# Designing a minibinder for a Nocardia plasmid activator

A tryptophan on a target strand is the landmark of this site, with nonpolar side chains and a few charged loop residues nearby. The target is the plasmid replication, integration and excision activator from Nocardia, possibly just one domain of it. All structures and binding changes here come from computation, and none has been observed experimentally.

Target sequence: MALKDVWFRPEFGEAFPMGLLLMGAVEPMTEFSRDRNAPKRQKVDLDDDGNGTGKRLWKGTVMDPSGMGAKNASFDVTFVADVAPVPSADALSPNVYPVVLEGLQIKPRVVGNGEFKSIGWYIRATGIVGDTSGAKQAPADVPSSRPARDGKAAA

Starting binder: SNMSATELFKVLNEFIGANKFDEAEKLLERVFDDAKDPNDKGFKIYILQLMELLEEIEEDRKKQ

In silico complex, binder last:
């Protein structure tokens, strides 16, 4: 396994001690197509060799309050999940939600060109803590009996 | 560690923008040495990855 293939997997509070704010909704990541008539398909977590989870990819934009005023305080998170993660906390203001990310993974990358090259990152998560949208939905209980009636018609 | 991911990248990128690659490397070495590394989290590997990217950027500037 090459060094570049390893993800750092911190606890959320270690990486983001001030938490994160989700700006807007989590949206599907769609595949690029040169054919404007082709249906848009959502990207999945699989590389060309078939490595990956096969789960759908989603994008959310977040802001780290500890970096407020800095150019890099706002950034994208890629969610690897079967359904779009949904914030569970009340909004602080319209379309701004405090979130705690599940399954956090971080890997650095080079961004920019030439003299403007700098260090950025890839950030992935598998969900948002407290999300009840069905990302973790268990199967419904198996019925144990025939449907019951609430009452009887007269005679 | 108390250092946020954003704070580390900010300082590192300031050094890179100023061509202070020795200072950037010393920062990463200090963070690496100070870390308590539970190996299952990959933090020290993450710092080694940053060191490799720093070398890549420095090498590219020498080719300019």
């Amino acid at each position: 396994m090459a060094l570049k293939d390893v993800w750092f997997r911190p606890e959320f509070g270690e990486a983001f001690p001030m938490g994160l704010l989700l700006m807007g909704a989590v949206e599907p990541m769609t595949e690029f197509s040169r054919d404007r008539n082709a249906p848009k398909r959502q990207k999945v977590d699989l590389d060309d060799d078939g490595n990956g989870t096969g789960k759908r990819l989603w994008k959310g934009t977040v802001m780290d309050p500890s970096g407020m005023g800095a150019k890099n305080a706002s950034f994208d998170v890629t969610f690897v999940a079967d359904v779009a993660p949904v914030p569970s906390a009340d909004a602080l203001s319209p379309n701004v939600y405090p979130v705690v990310l599940e399954g956090l993974q971080i890997k650095p990358r080079v961004v920019g060109n030439g003299e403007f090259k700098s260090i950025g990152w890839y950030i992935r998560a598998t969900g948002i803590v407290g999300d009840t949208s069905g990302a973790k939905q268990a199967p419904a209980d198996v019925p144990s009996s025939r449907p019951a009636r609430d009452g009887k018609a007269a005679a | 560690s108390n250092m946020s991911a954003t704070e580390l990248f900010k300082v590192l990128n300031e050094f890179i923008g100023a061509n202070k690659f020795d200072e950037a490397e010393k920062l990463l070495e200090r963070v690496f040495d100070d870390a308590k590394d539970p190996n299952d989290k990959g933090f020290k590997i993450y710092i080694l990855q940053l060191m490799e990217l720093l070398e890549e950027i420095e090498e590219d500037r020498k080719k300019q």

The 64-residue binder meets the target through helices 1 and 3, with helix 1 lying against that tryptophan, W121. Each mutant carries substitutions in the binder and is compared with the baseline, the best design so far.

## 1. T6R and F9M

Do T6R and F9M, both in helix 1, improve binding?

Result: Yes, predicted binding goes up, and this mutant becomes the baseline.

The threonine hydrogen-bonds to target D64. Arginine, longer and positively charged, forms a salt bridge with that aspartate and also packs against target W121. Methionine keeps the phenylalanine's contacts with target I119, G120 and W121, while binder Y46 gains a hydrogen bond to W121. The charge pairing plausibly helps, but neither substitution can be credited alone.

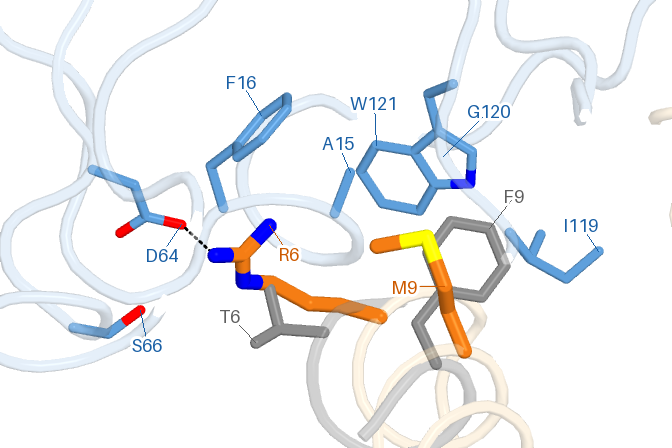
T6R and F9M near target D64, I119 and W121, with the old binder overlaid on the new pose, old side chains gray, new ones orange and target residues blue. Throughout, dashed lines are the polar contacts of just the one model drawn; the text goes by what most predictions agree on, which may be fewer bonds.

## 2. G42V and Y46N

How do G42V and Y46N, in helix 3, affect affinity?

Result: Predicted affinity falls sharply.

The tyrosine packs against target F8 and P108 and hydrogen-bonds to W121. The smaller asparagine reaches only F8. Valine, like the glycine before it, merely grazes the target, so the missing ring is the likelier cause.

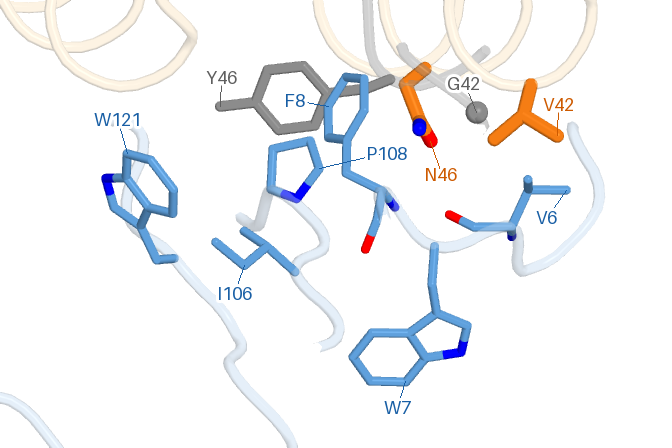
Y46N and G42V beside target W7, F8, P108 and W121.

## 3. S4G

True or false: S4G, in the loop before helix 1, leaves binding about the same?

Result: True, the predictions are about equal, and the baseline stays.

Serine only brushes target E14 and glycine makes no lasting contact, so there seems little to lose.

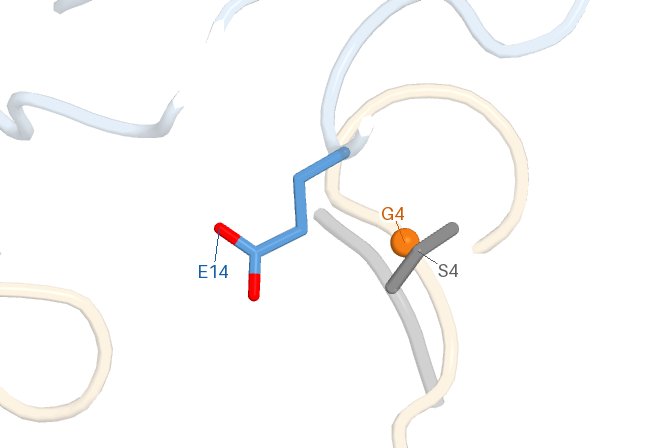
S4G near target E14.

## 4. Y46I

Does Y46I make the binder hold the target better?

Result: No, it is predicted to bind far worse.

Isoleucine touches target F8 and W121 but loses P108 and cannot form the tyrosine's hydrogen bond. Binder A5, R6 and M9 also lose some packing. Hydrophobic character alone appears insufficient here.

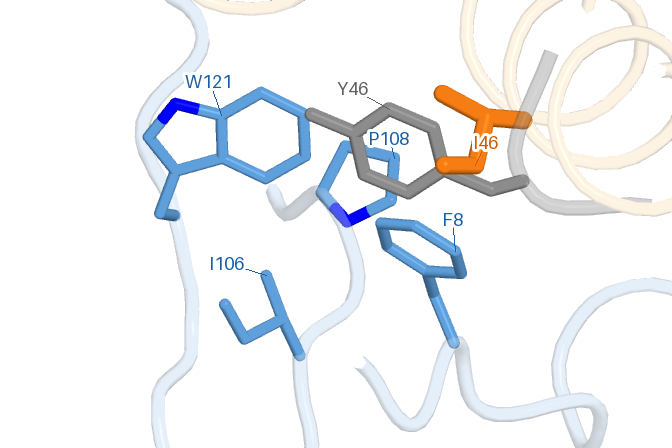
Y46I among target F8, I106, P108 and W121.

## 5. R6K and K41A

What do R6K and, in helix 3, K41A do to affinity?

Result: There is no discernible predicted effect, and neither is kept.

Lysine at position 6 retains the salt bridge to target D64 and the packing on W121, and adds a hydrogen bond to S66. Alanine gives up binder K41's packing on target F8 and its backbone hydrogen bond to R9. Those contacts may be dispensable, or the two changes may offset each other.

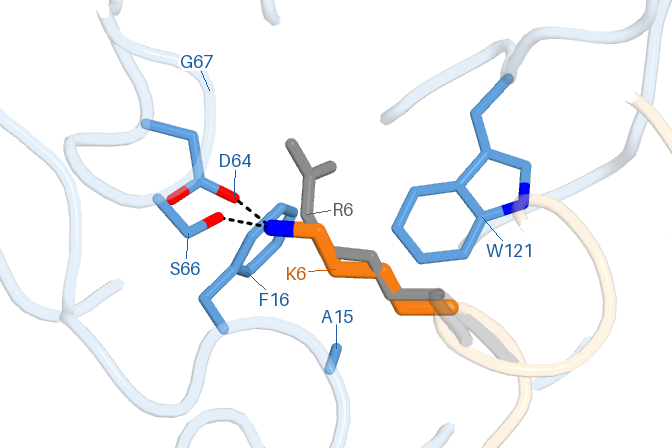
R6K beside target D64, S66 and W121.

## 6. N13I and D60Q

Is it true that a mutant with N13I and D60Q binds about as well as the baseline?

Result: False, it is predicted to be far worse.

In the baseline, N13 in helix 1 packs on target I119 and hydrogen-bonds to its backbone, while D60 in helix 3 forms a salt bridge with target K117. Isoleucine lacks the amide and glutamine lacks the charge. The mutant cannot be placed reliably on the target, so its contacts are unknown and either loss could matter.

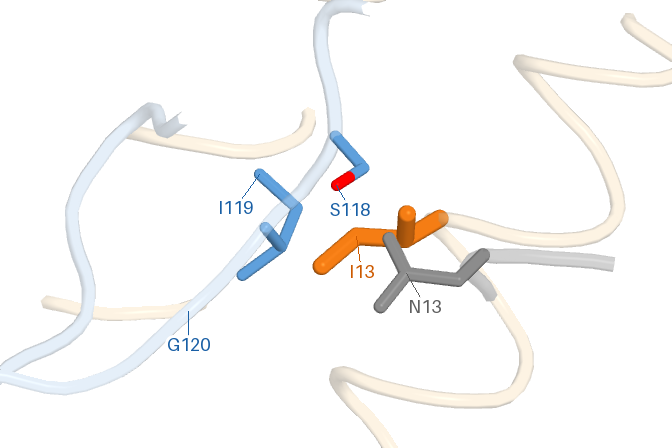
N13I near target S118, I119 and G120, with the mutant overlaid on the baseline pose.

## 7. A5L and F43Q

Do A5L in helix 1 and F43Q in helix 3 strengthen binding?

Result: No, computed binding stays about the same, as does the baseline.

Leucine extends the alanine's contact with target F8 to P10, A15 and W121. Glutamine still touches F8, though without an aromatic ring. A gain might be cancelling a loss, or both changes might be neutral.

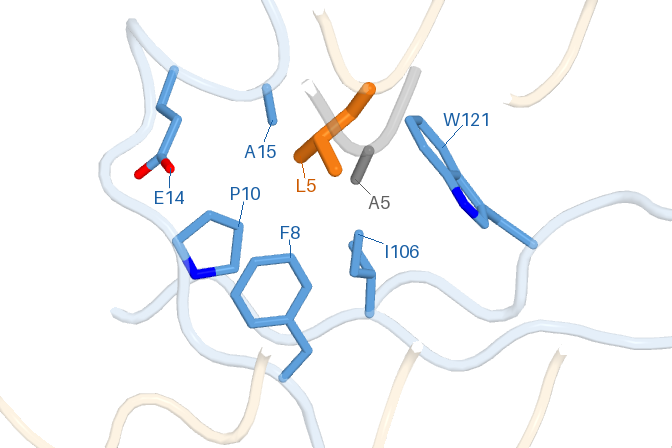
A5L among target F8, P10, A15 and W121.

## 8. Y46I and L48K

How does affinity respond to Y46I together with L48K, also in helix 3?

Result: Modelled affinity drops steeply.

Lysine packs on target L3 as leucine does. Isoleucine again loses target P108 and the hydrogen bond to W121. Since Y46I alone suffers a large predicted drop, we learn little about L48K.

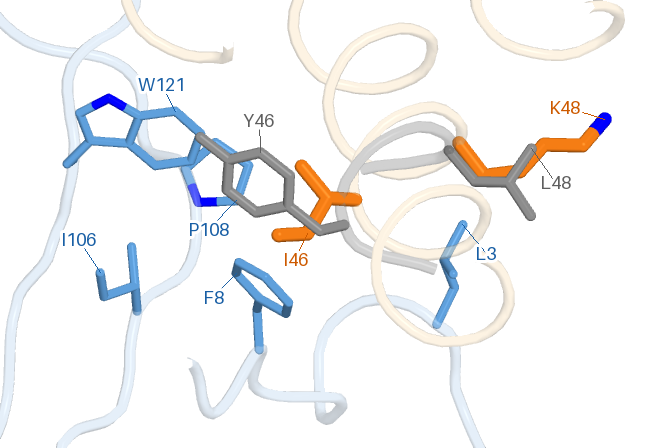
Y46I and L48K near target L3, F8, P108 and W121.

## 9. M9F and L53F

True or false: M9F and, in helix 3, L53F leave binding roughly unchanged?

Result: False, the mutant is expected to bind much worse.

Phenylalanine at position 9, the starting residue, keeps the methionine's contacts and adds target N72. At position 53, the ring retains target P108, R109 and V110 but loses I119. New contacts from binder E56 and R61 to target K117 do not compensate. The rigid rings may fit less well than the side chains they replace, though their effects cannot be separated.

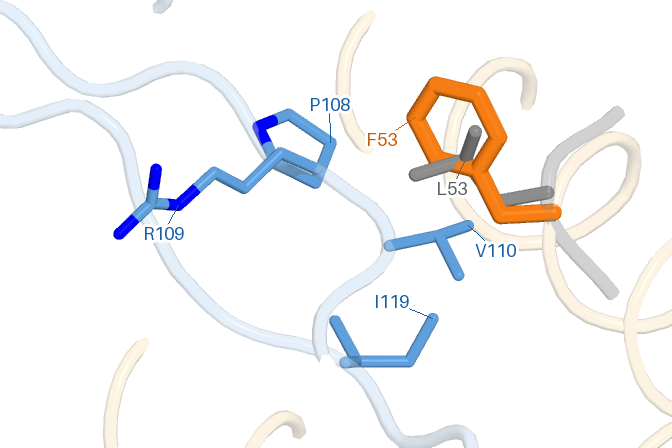
L53F against target P108, R109, V110 and I119.

## 10. G42P

Does G42P, near the start of helix 3, improve binding?

Result: Yes, predicted binding rises, and G42P joins the baseline.

Glycine only skims target W7 and F8, whereas proline packs against F8. Binder R6 also gains packing and a hydrogen bond to the backbone of target A15. Proline is often comfortable in a helix's first turn, and it probably offers both nonpolar surface and a stiffer backbone.

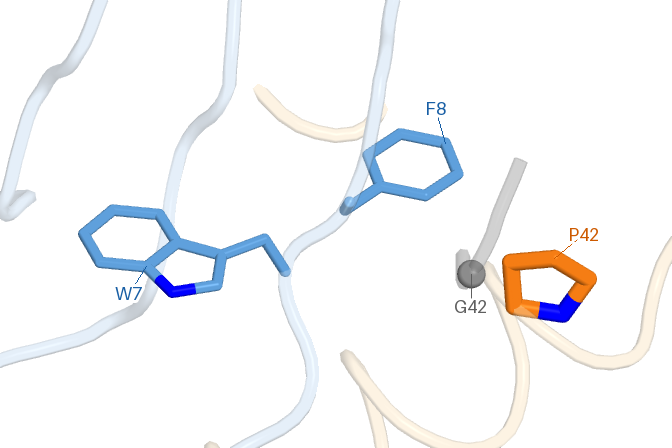
G42P beside target W7 and F8.

## 11. R6K and L54W

What is the effect of R6K combined with L54W in helix 3?

Result: Predicted affinity decreases greatly.

Binder R6 now engages target A15, P17, D64, S66 and W121. Lysine keeps only the hydrogen bond to the A15 backbone. Tryptophan, replacing a leucine with no stable target contact, just brushes target I119. Because R6K is tolerated in mutant 5, the bulky tryptophan or the changed baseline may explain the difference.

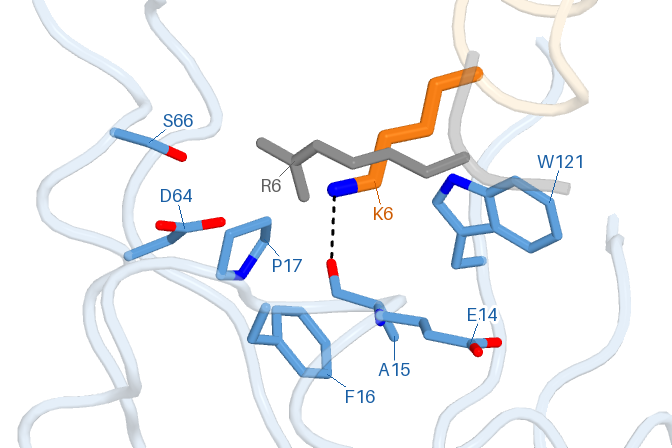
R6K near target A15, P17, D64, S66 and W121.

## 12. E56R

Is it true that E56R, in helix 3, binds about as well as the baseline?

Result: True, the two are about equal in the model, and E56R is not kept.

Glutamate hardly reaches target V110, and arginine finds no regular partner. Reversing a charge apparently matters little at this edge.

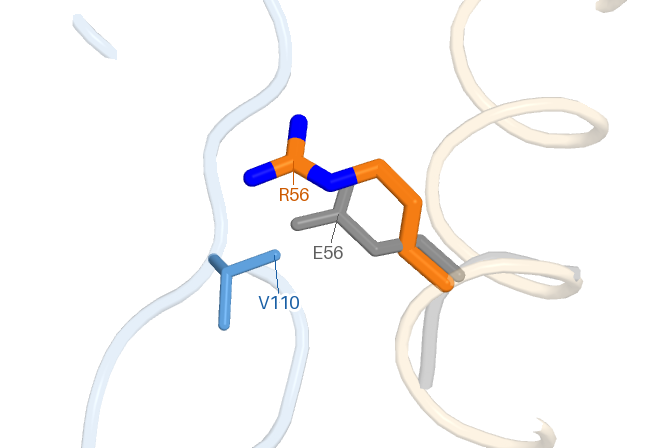
E56R near target V110.

## 13. L48V and Q49Y

Do L48V and Q49Y, neighbors in helix 3, tighten binding?

Result: No, predicted binding is far weaker.

Valine preserves the leucine's contact with target L3. Tyrosine packs on target L3, K107 and P108 but loses the glutamine's hydrogen bonds to the backbone of L3 and V6. Binder R6 also loses target A15 and P17. The missing amide is the likelier cause, although it is not tested alone.

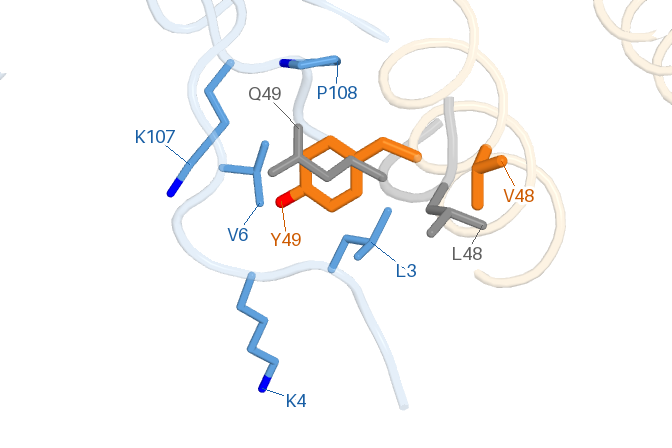
Q49Y and L48V near target L3, V6, K107 and P108.

## 14. R6V

How does R6V affect affinity?

Result: Computed affinity decreases.

Valine packs on target A15, F16 and W121 but cannot supply the arginine's salt bridge or side-chain hydrogen bonding. Binder K10 pairs with target D64 instead, while binder L12, I45 and I57 lose some packing. A long, positive side chain seems to suit this spot better.

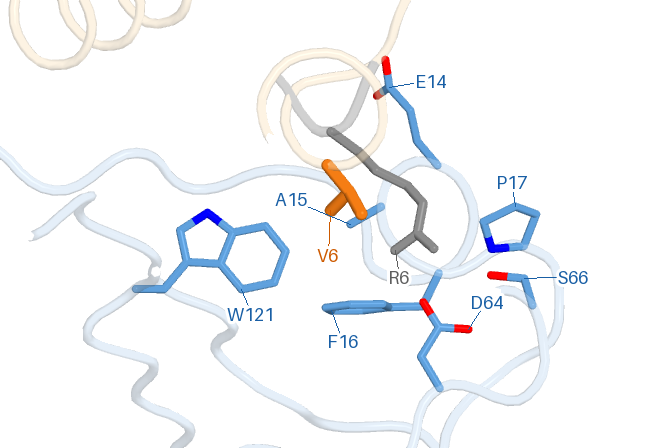
R6V among target A15, F16, D64 and W121.

## 15. R6L and F43L

True or false: R6L with F43L binds about as well as the baseline?

Result: False, the mutant is predicted to bind worse.

Leucine at position 43 still packs on target F8. Leucine at position 6 touches target A15 and W121 but drops the polar links to A15, D64 and S66. This echoes R6V, though F43L may contribute.

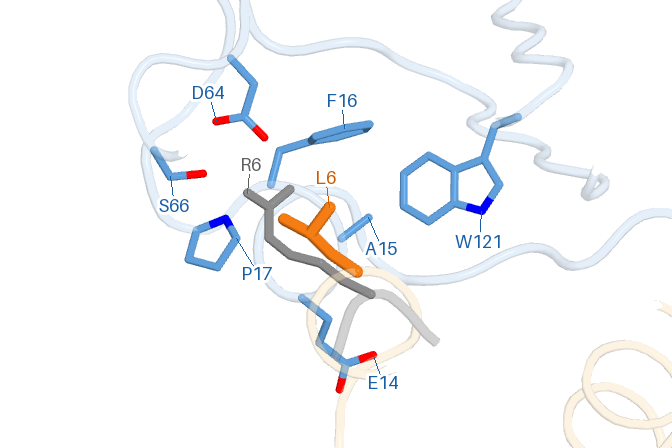
R6L near target A15, D64, S66 and W121.

## 16. Y46V

Does Y46V give better binding?

Result: No, modelled binding is much worse.

Valine touches target F8, P108 and W121, yet the hydrogen bond to W121 is gone, and binder A5 and R6 lose contacts. Every replacement tried here lacks both the ring and the hydroxyl, so either or both may matter.

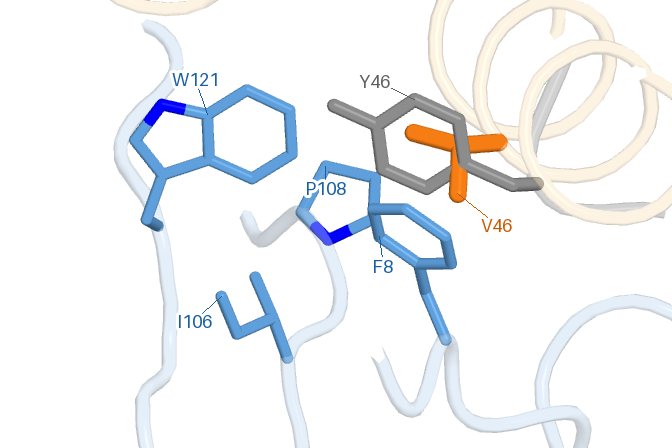
Y46V among target F8, P108 and W121.

## 17. I57K

What does I57K, late in helix 3, do to affinity?

Result: Predicted affinity falls a long way.

Isoleucine packs against target V110, S118 and I119. Lysine leaves that patch and lies against target K117, a like charge. Binder D60 loses its salt bridge to K117, and binder R61 its hydrogen bond to the backbone of target E115. Lost packing and repulsion probably both contribute.

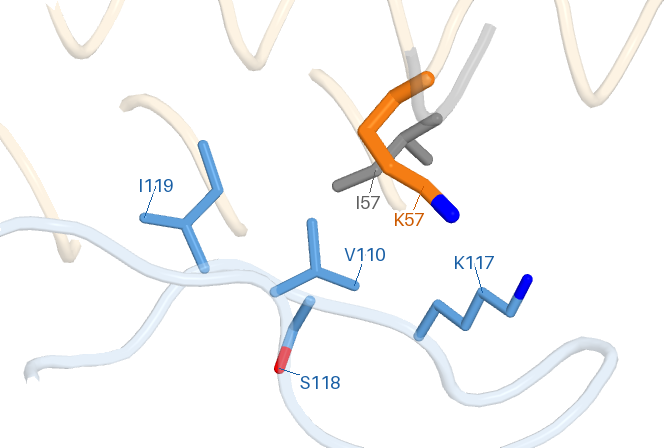
I57K near target V110, K117, S118 and I119.

## What this target wants

The best design is mutant 10, carrying T6R, F9M and G42P. It is predicted to bind far better than the starting binder, with a confidently modelled interface.

Final binder: SNMSARELMKVLNEFIGANKFDEAEKLLERVFDDAKDPNDKPFKIYILQLMELLEEIEEDRKKQ

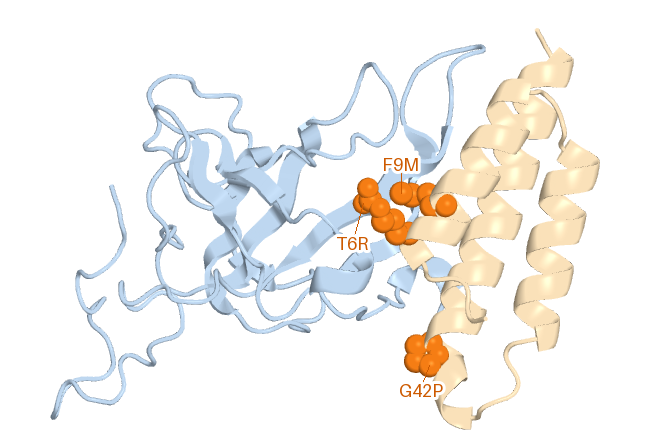
The final complex, with the target pale blue, the binder pale orange and the side chains that differ from the start shown as orange spheres.

The predictions favor tyrosine at binder position 46, spanning target F8, P108 and W121, and isoleucine at 57, against target V110 and I119. They also favor a long, positive residue at 6, preferably arginine, facing target D64, and proline at 42 against target F8.

Evidence from paired substitutions is less direct, but supports keeping binder M9 and L53 on target I119, the amides of N13 and Q49 on exposed target backbone, and D60 opposite target K117. Binder positions 4 and 56 appear tolerant.

The predictions argue against smaller side chains at 46, nonpolar ones at 6, a positive charge at 57, and trading backbone hydrogen bonds for nonpolar bulk.